A glutamate on a surface loop of the target, a CENP-V/GFA domain-containing protein from Pseudomonadota, sat against three consecutive residues of the starting nanobody. Every effect on binding described here came from a structure prediction model, as did every structure, and none was measured in a laboratory.

Target sequence: MNKIKGGCHCGSVAWEFDLPIKTVVKCHCSMCRKLQGSDHSTYVVVPKEQFSLSKGEDSVISYQATEKSYKNFCSTCGTPTHLFNGKHFPEDFVLPLGIIKNYTDELAPQIQVYTSEKPLWSNIHDDVPLFS

Starting nanobody: QVQLVESGGGMVQPGGSLRLSCAASGFTFRRFRMAWVRRAPGKGPEWVSTIFNIIEITYYADSVKGRFTISRDNAKNTLYLQMNSLKPEDTALYYCARVLIFIIGEGGGEADYWGQGTQVTVSS

Computed backbone of the complex, before any changes:
Amino acid sequence: MNKIKGGCHCGSVAWEFDLPIKTVVKCHCSMCRKLQGSDHSTYVVVPKEQFSLSKGEDSVISYQATEKSYKNFCSTCGTPTHLFNGKHFPEDFVLPLGIIKNYTDELAPQIQVYTSEKPLWSNIHDDVPLFS
Amino acid sequence: QVQLVESGGGMVQPGGSLRLSCAASGFTFRRFRMAWVRRAPGKGPEWVSTIFNIIEITYYADSVKGRFTISRDNAKNTLYLQMNSLKPEDTALYYCARVLIFIIGEGGGEADYWGQGTQVTVSS
């Protein structure tokens, strides 16, 4: 299987990674909602050794979200491009699913976490396994 | 409700073959990676083989490479394990498992459901 590619809205930052991946997580916790500006975040969990920036290293800004986690985003358009969660995934990047260019069914969400923190109006319409 | 029902086990002599089946229901089968996990007497679980959502991606424990073949039929919601050239050390209770996290390089992961298992006994 060929590389999976993603990038920011304006095209300044692009990355790629090799399959296979560890998992795909829908996270409903309040931090993930704030970091992405959304009612949940969906991340592909990929070992760092399988990931590379293909374009725009100089256009990446890092925001230190906690002592062990950071969000990288495009300096021009603000798209979150690749994140690091050292507490739960110290050897991996977590990548927003929504910026993937060549989606494949191998990237279907596998797990949902912190569902007890989701907004009351946010309904789960799929059968992806749930964890509070 | 998620159900995984294994079948196809039995007694076989060394060098023989068996084909295990796992009937899945209660979830969208084609969405999930699936695995065969075995537990030999007095031992912990061993992840034998994993098949990803798309059948071109498979993993095998070193102990079974070249002898076992995992496959799936998404239209029938069924997972298979073809076991050839069986050895006494393959004797175990074999479980079908639904994979949530796969750990690359170690061949294992985390699963949230598995069945009751099917016994495979390889002896003279």

Numbering runs sequentially along each chain, without an antibody scheme. The nanobody's CDR2 loop met that glutamate, Glu106, along with target Pro20. CDR1 reached target Gln110, Asp127 and Pro129, while CDR3 ran beside the target strand holding Lys22 and Thr23. Each design mutated the baseline, meaning the best nanobody so far.

## Design 1: Ile101

Ile101→Tyr was predicted to diminish binding. The isoleucine had rested against target Thr23, and with tyrosine the nanobody could not be placed reliably, leaving the cause unclear.

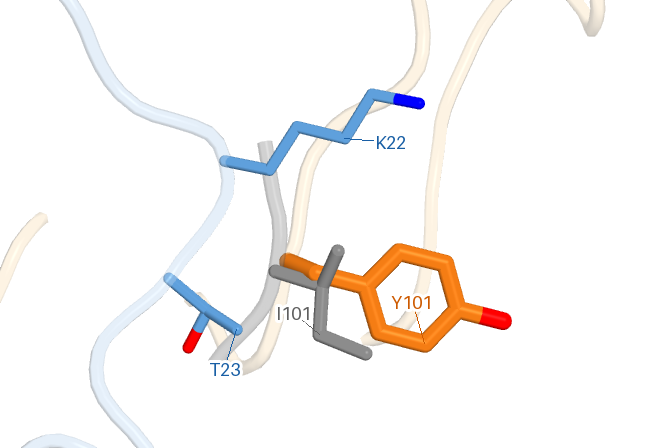
Ile101→Tyr overlaid on the earlier pose, with the old side chain gray, the new one orange, and target Lys22 and Thr23 blue. Dashes in these pictures mark polar contacts in a single prediction; the text goes by what most predictions agree on, which may be fewer bonds.

## Design 2: Phe102

Phe102→Glu gave a predicted loss. Phe102 had shared a backbone hydrogen bond with target Lys22, and the variant's position was uncertain. Glutamate has the same backbone, so its side chain presumably suited this spot less well.

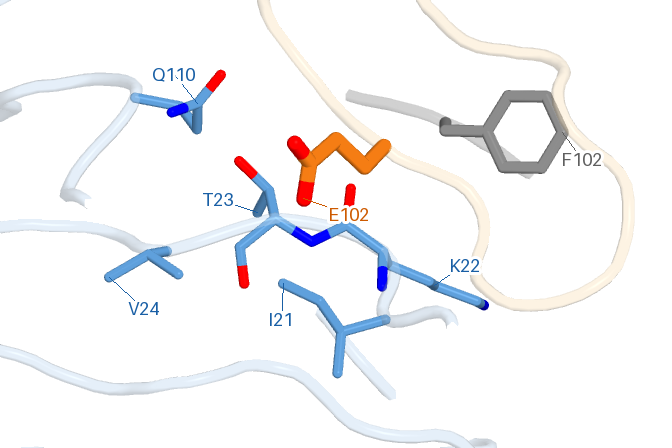
Phe102→Glu overlaid on the earlier pose, beside target Ile21, Lys22 and Thr23.

## Design 3: Arg33

Arg33→Val was also predicted to diminish binding. Arginine had hydrogen-bonded to the backbone of target Ile21 and Lys22. A short, nonpolar valine side chain cannot do that, which may explain why no convincing complex emerged.

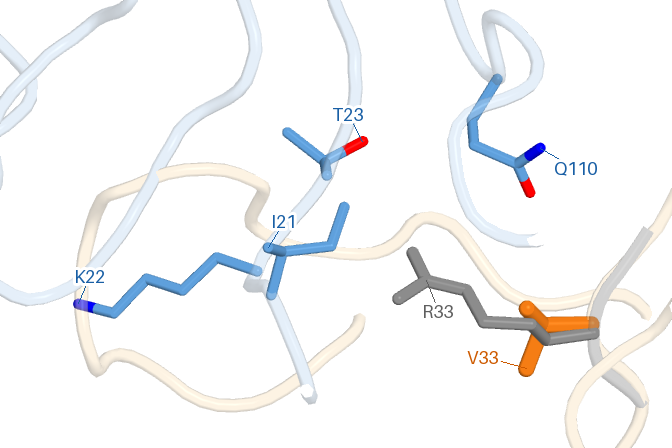
Arg33→Val overlaid on the earlier pose, near target Ile21 and Lys22.

## Design 4: Leu100

Leu100→Ile brought a predicted gain and became the baseline. Isoleucine kept the backbone hydrogen bond to target Thr23 and the packing against Ile111 and Phe131, but left Pro129, which binder Asp112 now touched.

In CDR1, Arg30 gained a salt bridge to target Asp105, and Arg31 traded its bridge to target Asp127 for contact with Ala108. Moving the side chain's branch point may have let the nanobody settle differently.

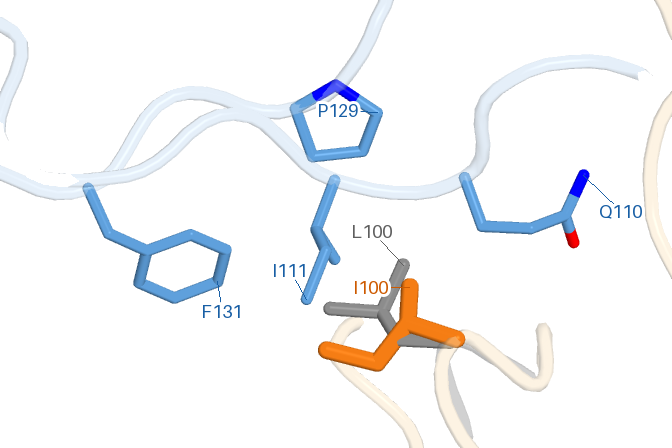
Leu100→Ile among target Gln110, Ile111, Pro129 and Phe131.

## Design 5: Ile54

Ile54→Leu left predicted binding about the same and was not kept. Isoleucine had touched target Asp105 and Glu106, with a backbone hydrogen bond to the latter. Leucine retained only the Glu106 packing, apparently at little cost.

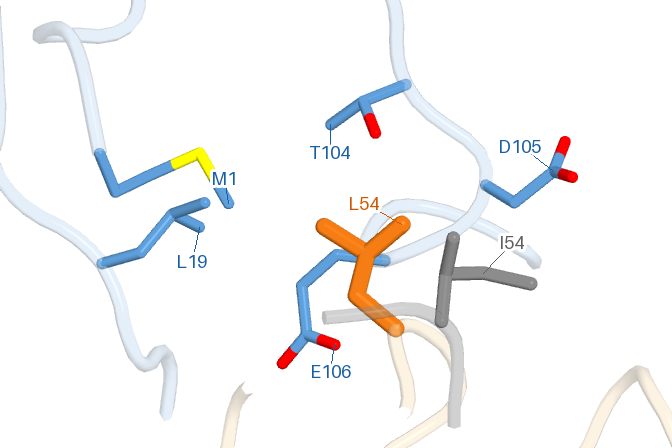
Ile54→Leu beside target Asp105 and Glu106.

## Design 6: Phe32 and Ile57

A large predicted loss followed Phe32→Val/Ile57→Met, and no dependable pose was found. Phe32 had lain against target Gln110 and Pro129, whereas Ile57 only grazed target Leu19 and Pro20. The missing ring was a plausible cause, though the mutations were not separated.

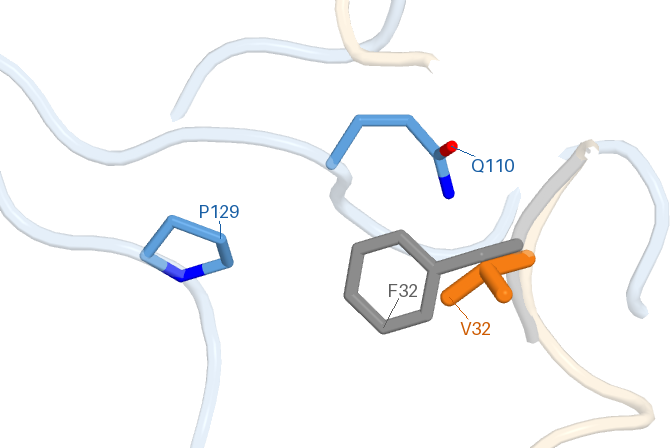
Phe32→Val overlaid on the earlier pose, near target Gln110 and Pro129.

## Design 7: Ile55

Ile55→Gly was predicted to boost binding and was carried forward. Isoleucine had contacted target Leu19 and Glu106, with a backbone hydrogen bond to the latter, while glycine scarcely reached Glu106. Elsewhere, binder Arg33 gained a hydrogen bond to target Gln110. The local contacts did not explain the gain, but glycine's flexibility may have eased strain in the loop.

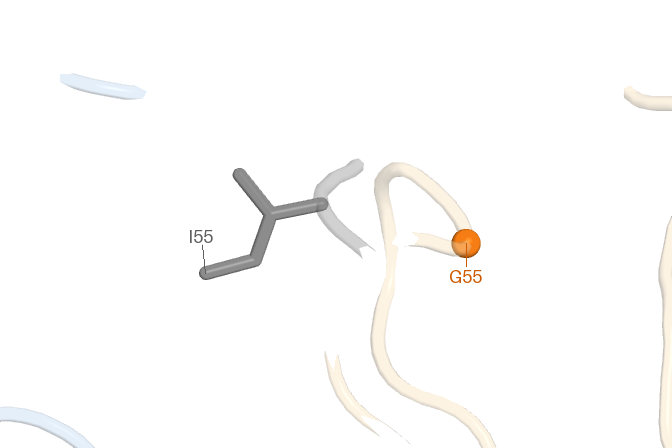
Ile55→Gly, with the old binder overlaid on the new pose and no target residue close enough to draw.

## Design 8: Phe32

Phe32→Asn was predicted to diminish binding sharply, and the nanobody found no clear position. A small polar amide probably could not replace the broad face that phenylalanine had offered target Gln110 and Pro129.

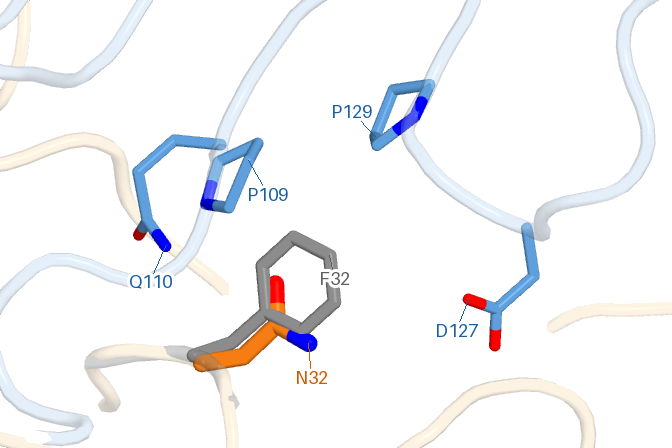
Phe32→Asn overlaid on the earlier pose, beside target Gln110, Asp127 and Pro129.

## Design 9: Phe52 and Ile100

Phe52→His/Ile100→Gln produced a large predicted loss, with no trustworthy complex. Phe52 had covered target Pro20 and Glu106, and Ile100 had met target Ile111 and Phe131. Glutamine may have been too polar for the latter pair, but histidine's share was unknown.

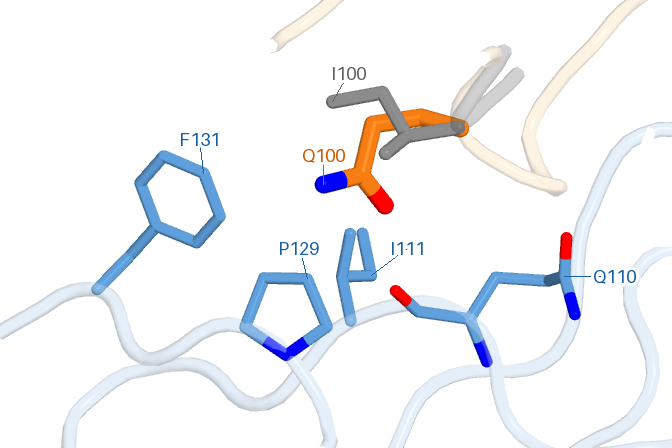
Ile100→Gln overlaid on the earlier pose, near target Ile111 and Phe131.

## Design 10: Asn53

With Asn53→Arg came a steep predicted loss. Asparagine had nestled against target Asp105 and Glu106, hydrogen-bonding to both. Although arginine's charge complements these acids, the variant could not be placed with confidence, perhaps because the side chain was too long.

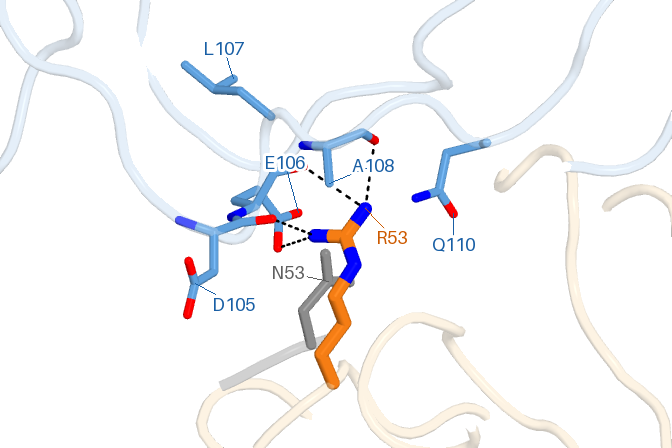
Asn53→Arg near target Asp105, Glu106 and Ala108.

## Design 11: Phe32 and Asn53

Phe32→His/Asn53→Ser was predicted to diminish binding greatly. Histidine kept target Pro129 but lost Gln110, while serine held target Glu106 but lost both the packing and the hydrogen bond at Asp105. Either smaller side chain could have been responsible.

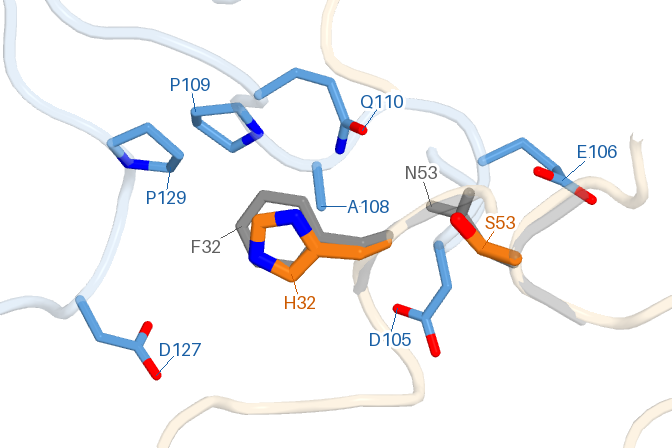
Phe32→His/Asn53→Ser with target Asp105, Glu106, Gln110 and Pro129.

## Design 12: Ile101 and Phe102

Ile101→Tyr/Phe102→Ile made little predicted difference, so the baseline stayed. Tyrosine touched target Lys22 as well as Thr23, and Ile102 preserved the backbone pairing with target Lys22. Since the same tyrosine had been unfavorable in the starting nanobody, its effect seemed to depend on its surroundings.

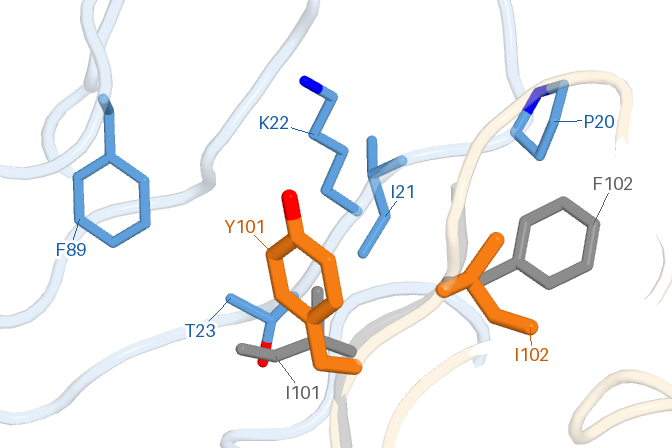
Ile101→Tyr/Phe102→Ile alongside target Lys22 and Thr23.

## Design 13: Gly105

Predicted binding was essentially unchanged by Gly105→Glu, which was set aside. Neither residue made a lasting contact with the target from this CDR3 position.

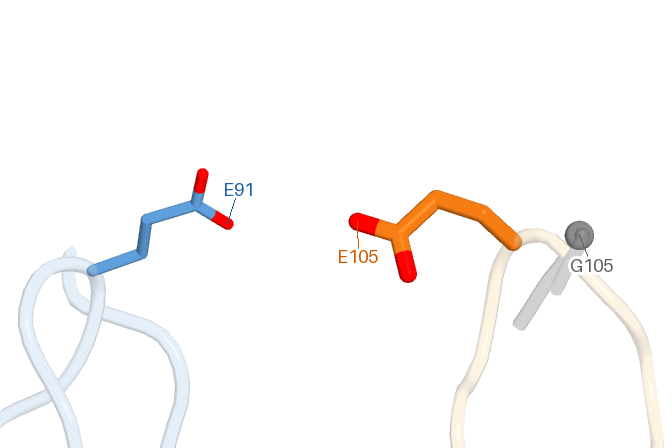
Gly105→Glu with target Glu91.

## Design 14: Phe32 and Phe52

Phe32→Tyr/Phe52→Ile led to a large predicted loss. Tyrosine still met target Gln110 and Pro129, while Ile52 kept target Glu106 but lost Pro20. Hydrogen bonds from binder Thr28 to target Asp127 and from binder Arg33 to target Gln110 also disappeared. The added hydroxyl may have disturbed CDR1, although neither mutation was tested alone.

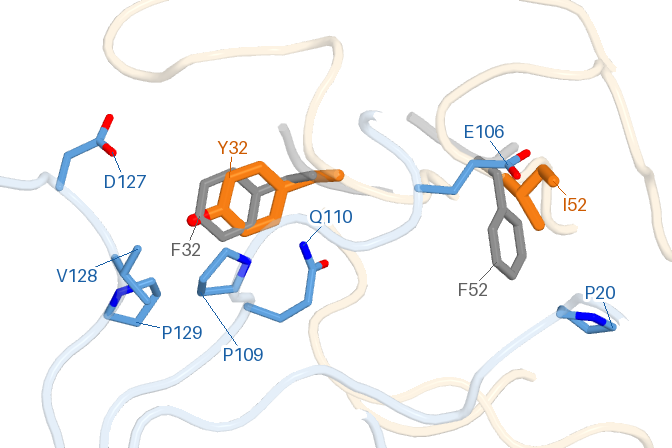
Phe32→Tyr/Phe52→Ile with target Pro20, Glu106, Gln110 and Pro129.

## Design 15: Phe52 and Gly105

Phe52→Ser/Gly105→Glu yielded a predicted gain, and both mutations entered the baseline. Serine replaced the ring's packing with a hydrogen bond to target Glu106, and binder Ile57 settled against target Pro20. Binder Glu105 lay near target Glu49, a potentially repulsive pairing. Because Gly105→Glu alone had changed little, serine probably drove the gain.

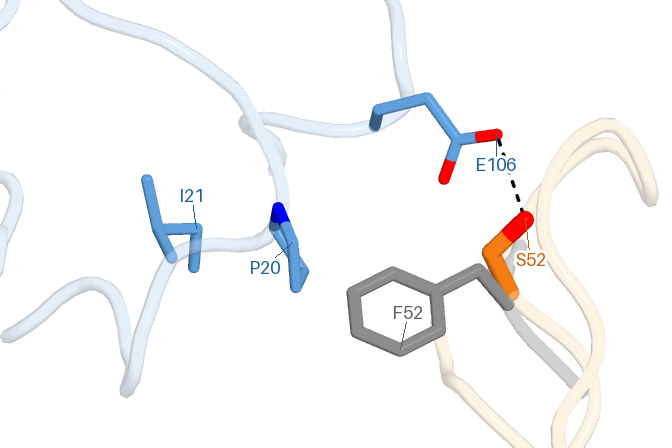
Phe52→Ser beside target Pro20, Ile21 and Glu106.

## Design 16: Phe27 and Ile54

Phe27→Trp/Ile54→Tyr was predicted to diminish binding severely. Either ring at position 27 only brushed target Asp127. Tyr54 left target Glu106 to pack against and hydrogen-bond with Asp105. Meanwhile, binder Thr28 and Ser52 lost their hydrogen bonds to target Asp127 and Glu106, respectively, suggesting that added bulk had shifted both loops.

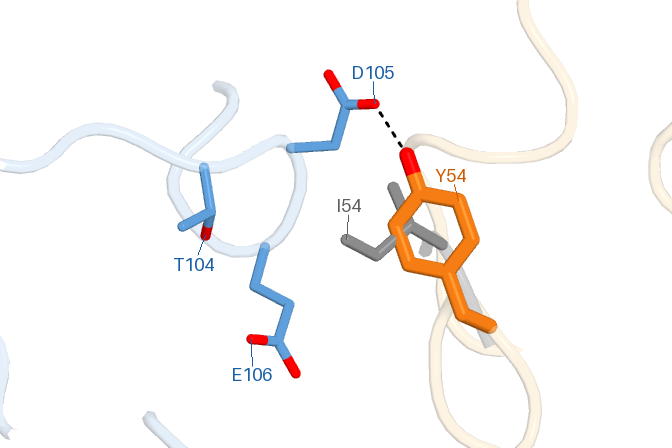
Ile54→Tyr near target Thr104, Asp105 and Glu106.

## Design 17: Arg31 and Tyr59

For Arg31→Tyr/Tyr59→Asn, the predicted loss was large. Arg31 had touched target Ala108 and made a backbone hydrogen bond to Gln110, while Tyr59 had leaned on target Pro20. Without a reliable pose, the two effects could not be untangled.

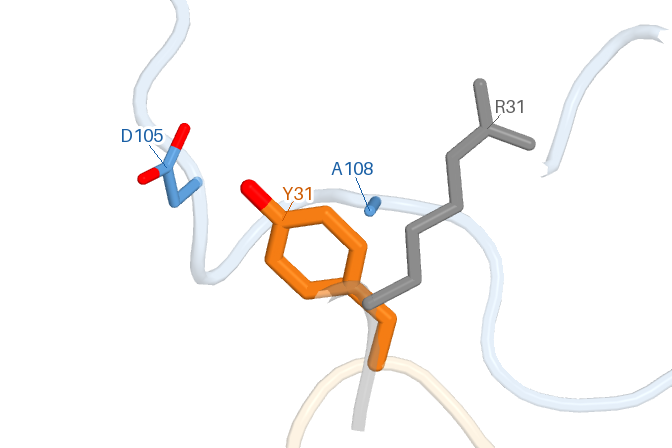
Arg31→Tyr near target Asp105 and Ala108.

## Design 18: Ile54 and Glu56

Ile54→Leu/Glu56→Ile was predicted to boost binding and was kept. Glu56 had held a negative charge near target Glu106, whereas isoleucine packed against it. Leu54 added contact with target Asp105 and a backbone hydrogen bond to Glu106. Elsewhere, binder Thr28 and Asn53 lost backbone hydrogen bonds, and Ile100 left target Phe131. Relief of repulsion was a likely contributor, since Ile54→Leu had been neutral on an earlier baseline.

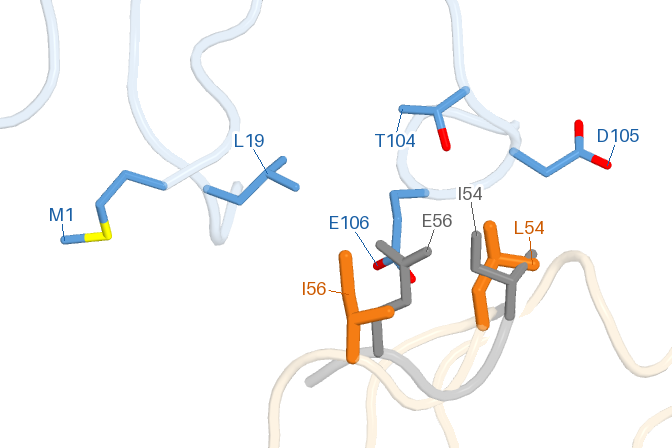
Ile54→Leu/Glu56→Ile beside target Leu19, Asp105 and Glu106.

## What the predictions favor

Design 18 ranked best overall, with a large predicted gain over the start. It carried Phe52→Ser/Ile54→Leu/Ile55→Gly/Glu56→Ile/Leu100→Ile/Gly105→Glu.

Its sequence: QVQLVESGGGMVQPGGSLRLSCAASGFTFRRFRMAWVRRAPGKGPEWVSTISNLGIITYYADSVKGRFTISRDNAKNTLYLQMNSLKPEDTALYYCARVIIFIIEEGGGEADYWGQGTQVTVSS

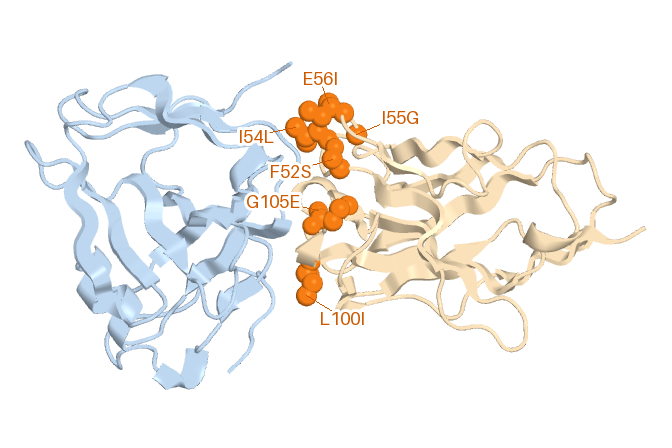
The final complex, with the target pale blue, the binder pale orange and side chains that differ from the start as orange spheres.

Against the target's acidic Asp105 and Glu106, the predictions favor compact hydrogen-bonding residues in the binder, Ser52 and Asn53, followed by aliphatic side chains at 54 and 56 with glycine between them. They also favor binder Phe32 against target Gln110 and Pro129, binder Arg33 reaching the backbone of target Ile21 and Lys22, and binder Ile100 against target Ile111. Backbone hydrogen bonds from binder positions 100 and 102 hold the target strand, while binder Ile57, Tyr59 and Ile104 cover target Pro20.

The clearest things to avoid in the binder are a small polar residue at 32, valine at 33, arginine at 53 and glutamate at 102. A negative charge at 56 and extra bulk at 54 also look unfavorable, although that evidence came only from paired mutations.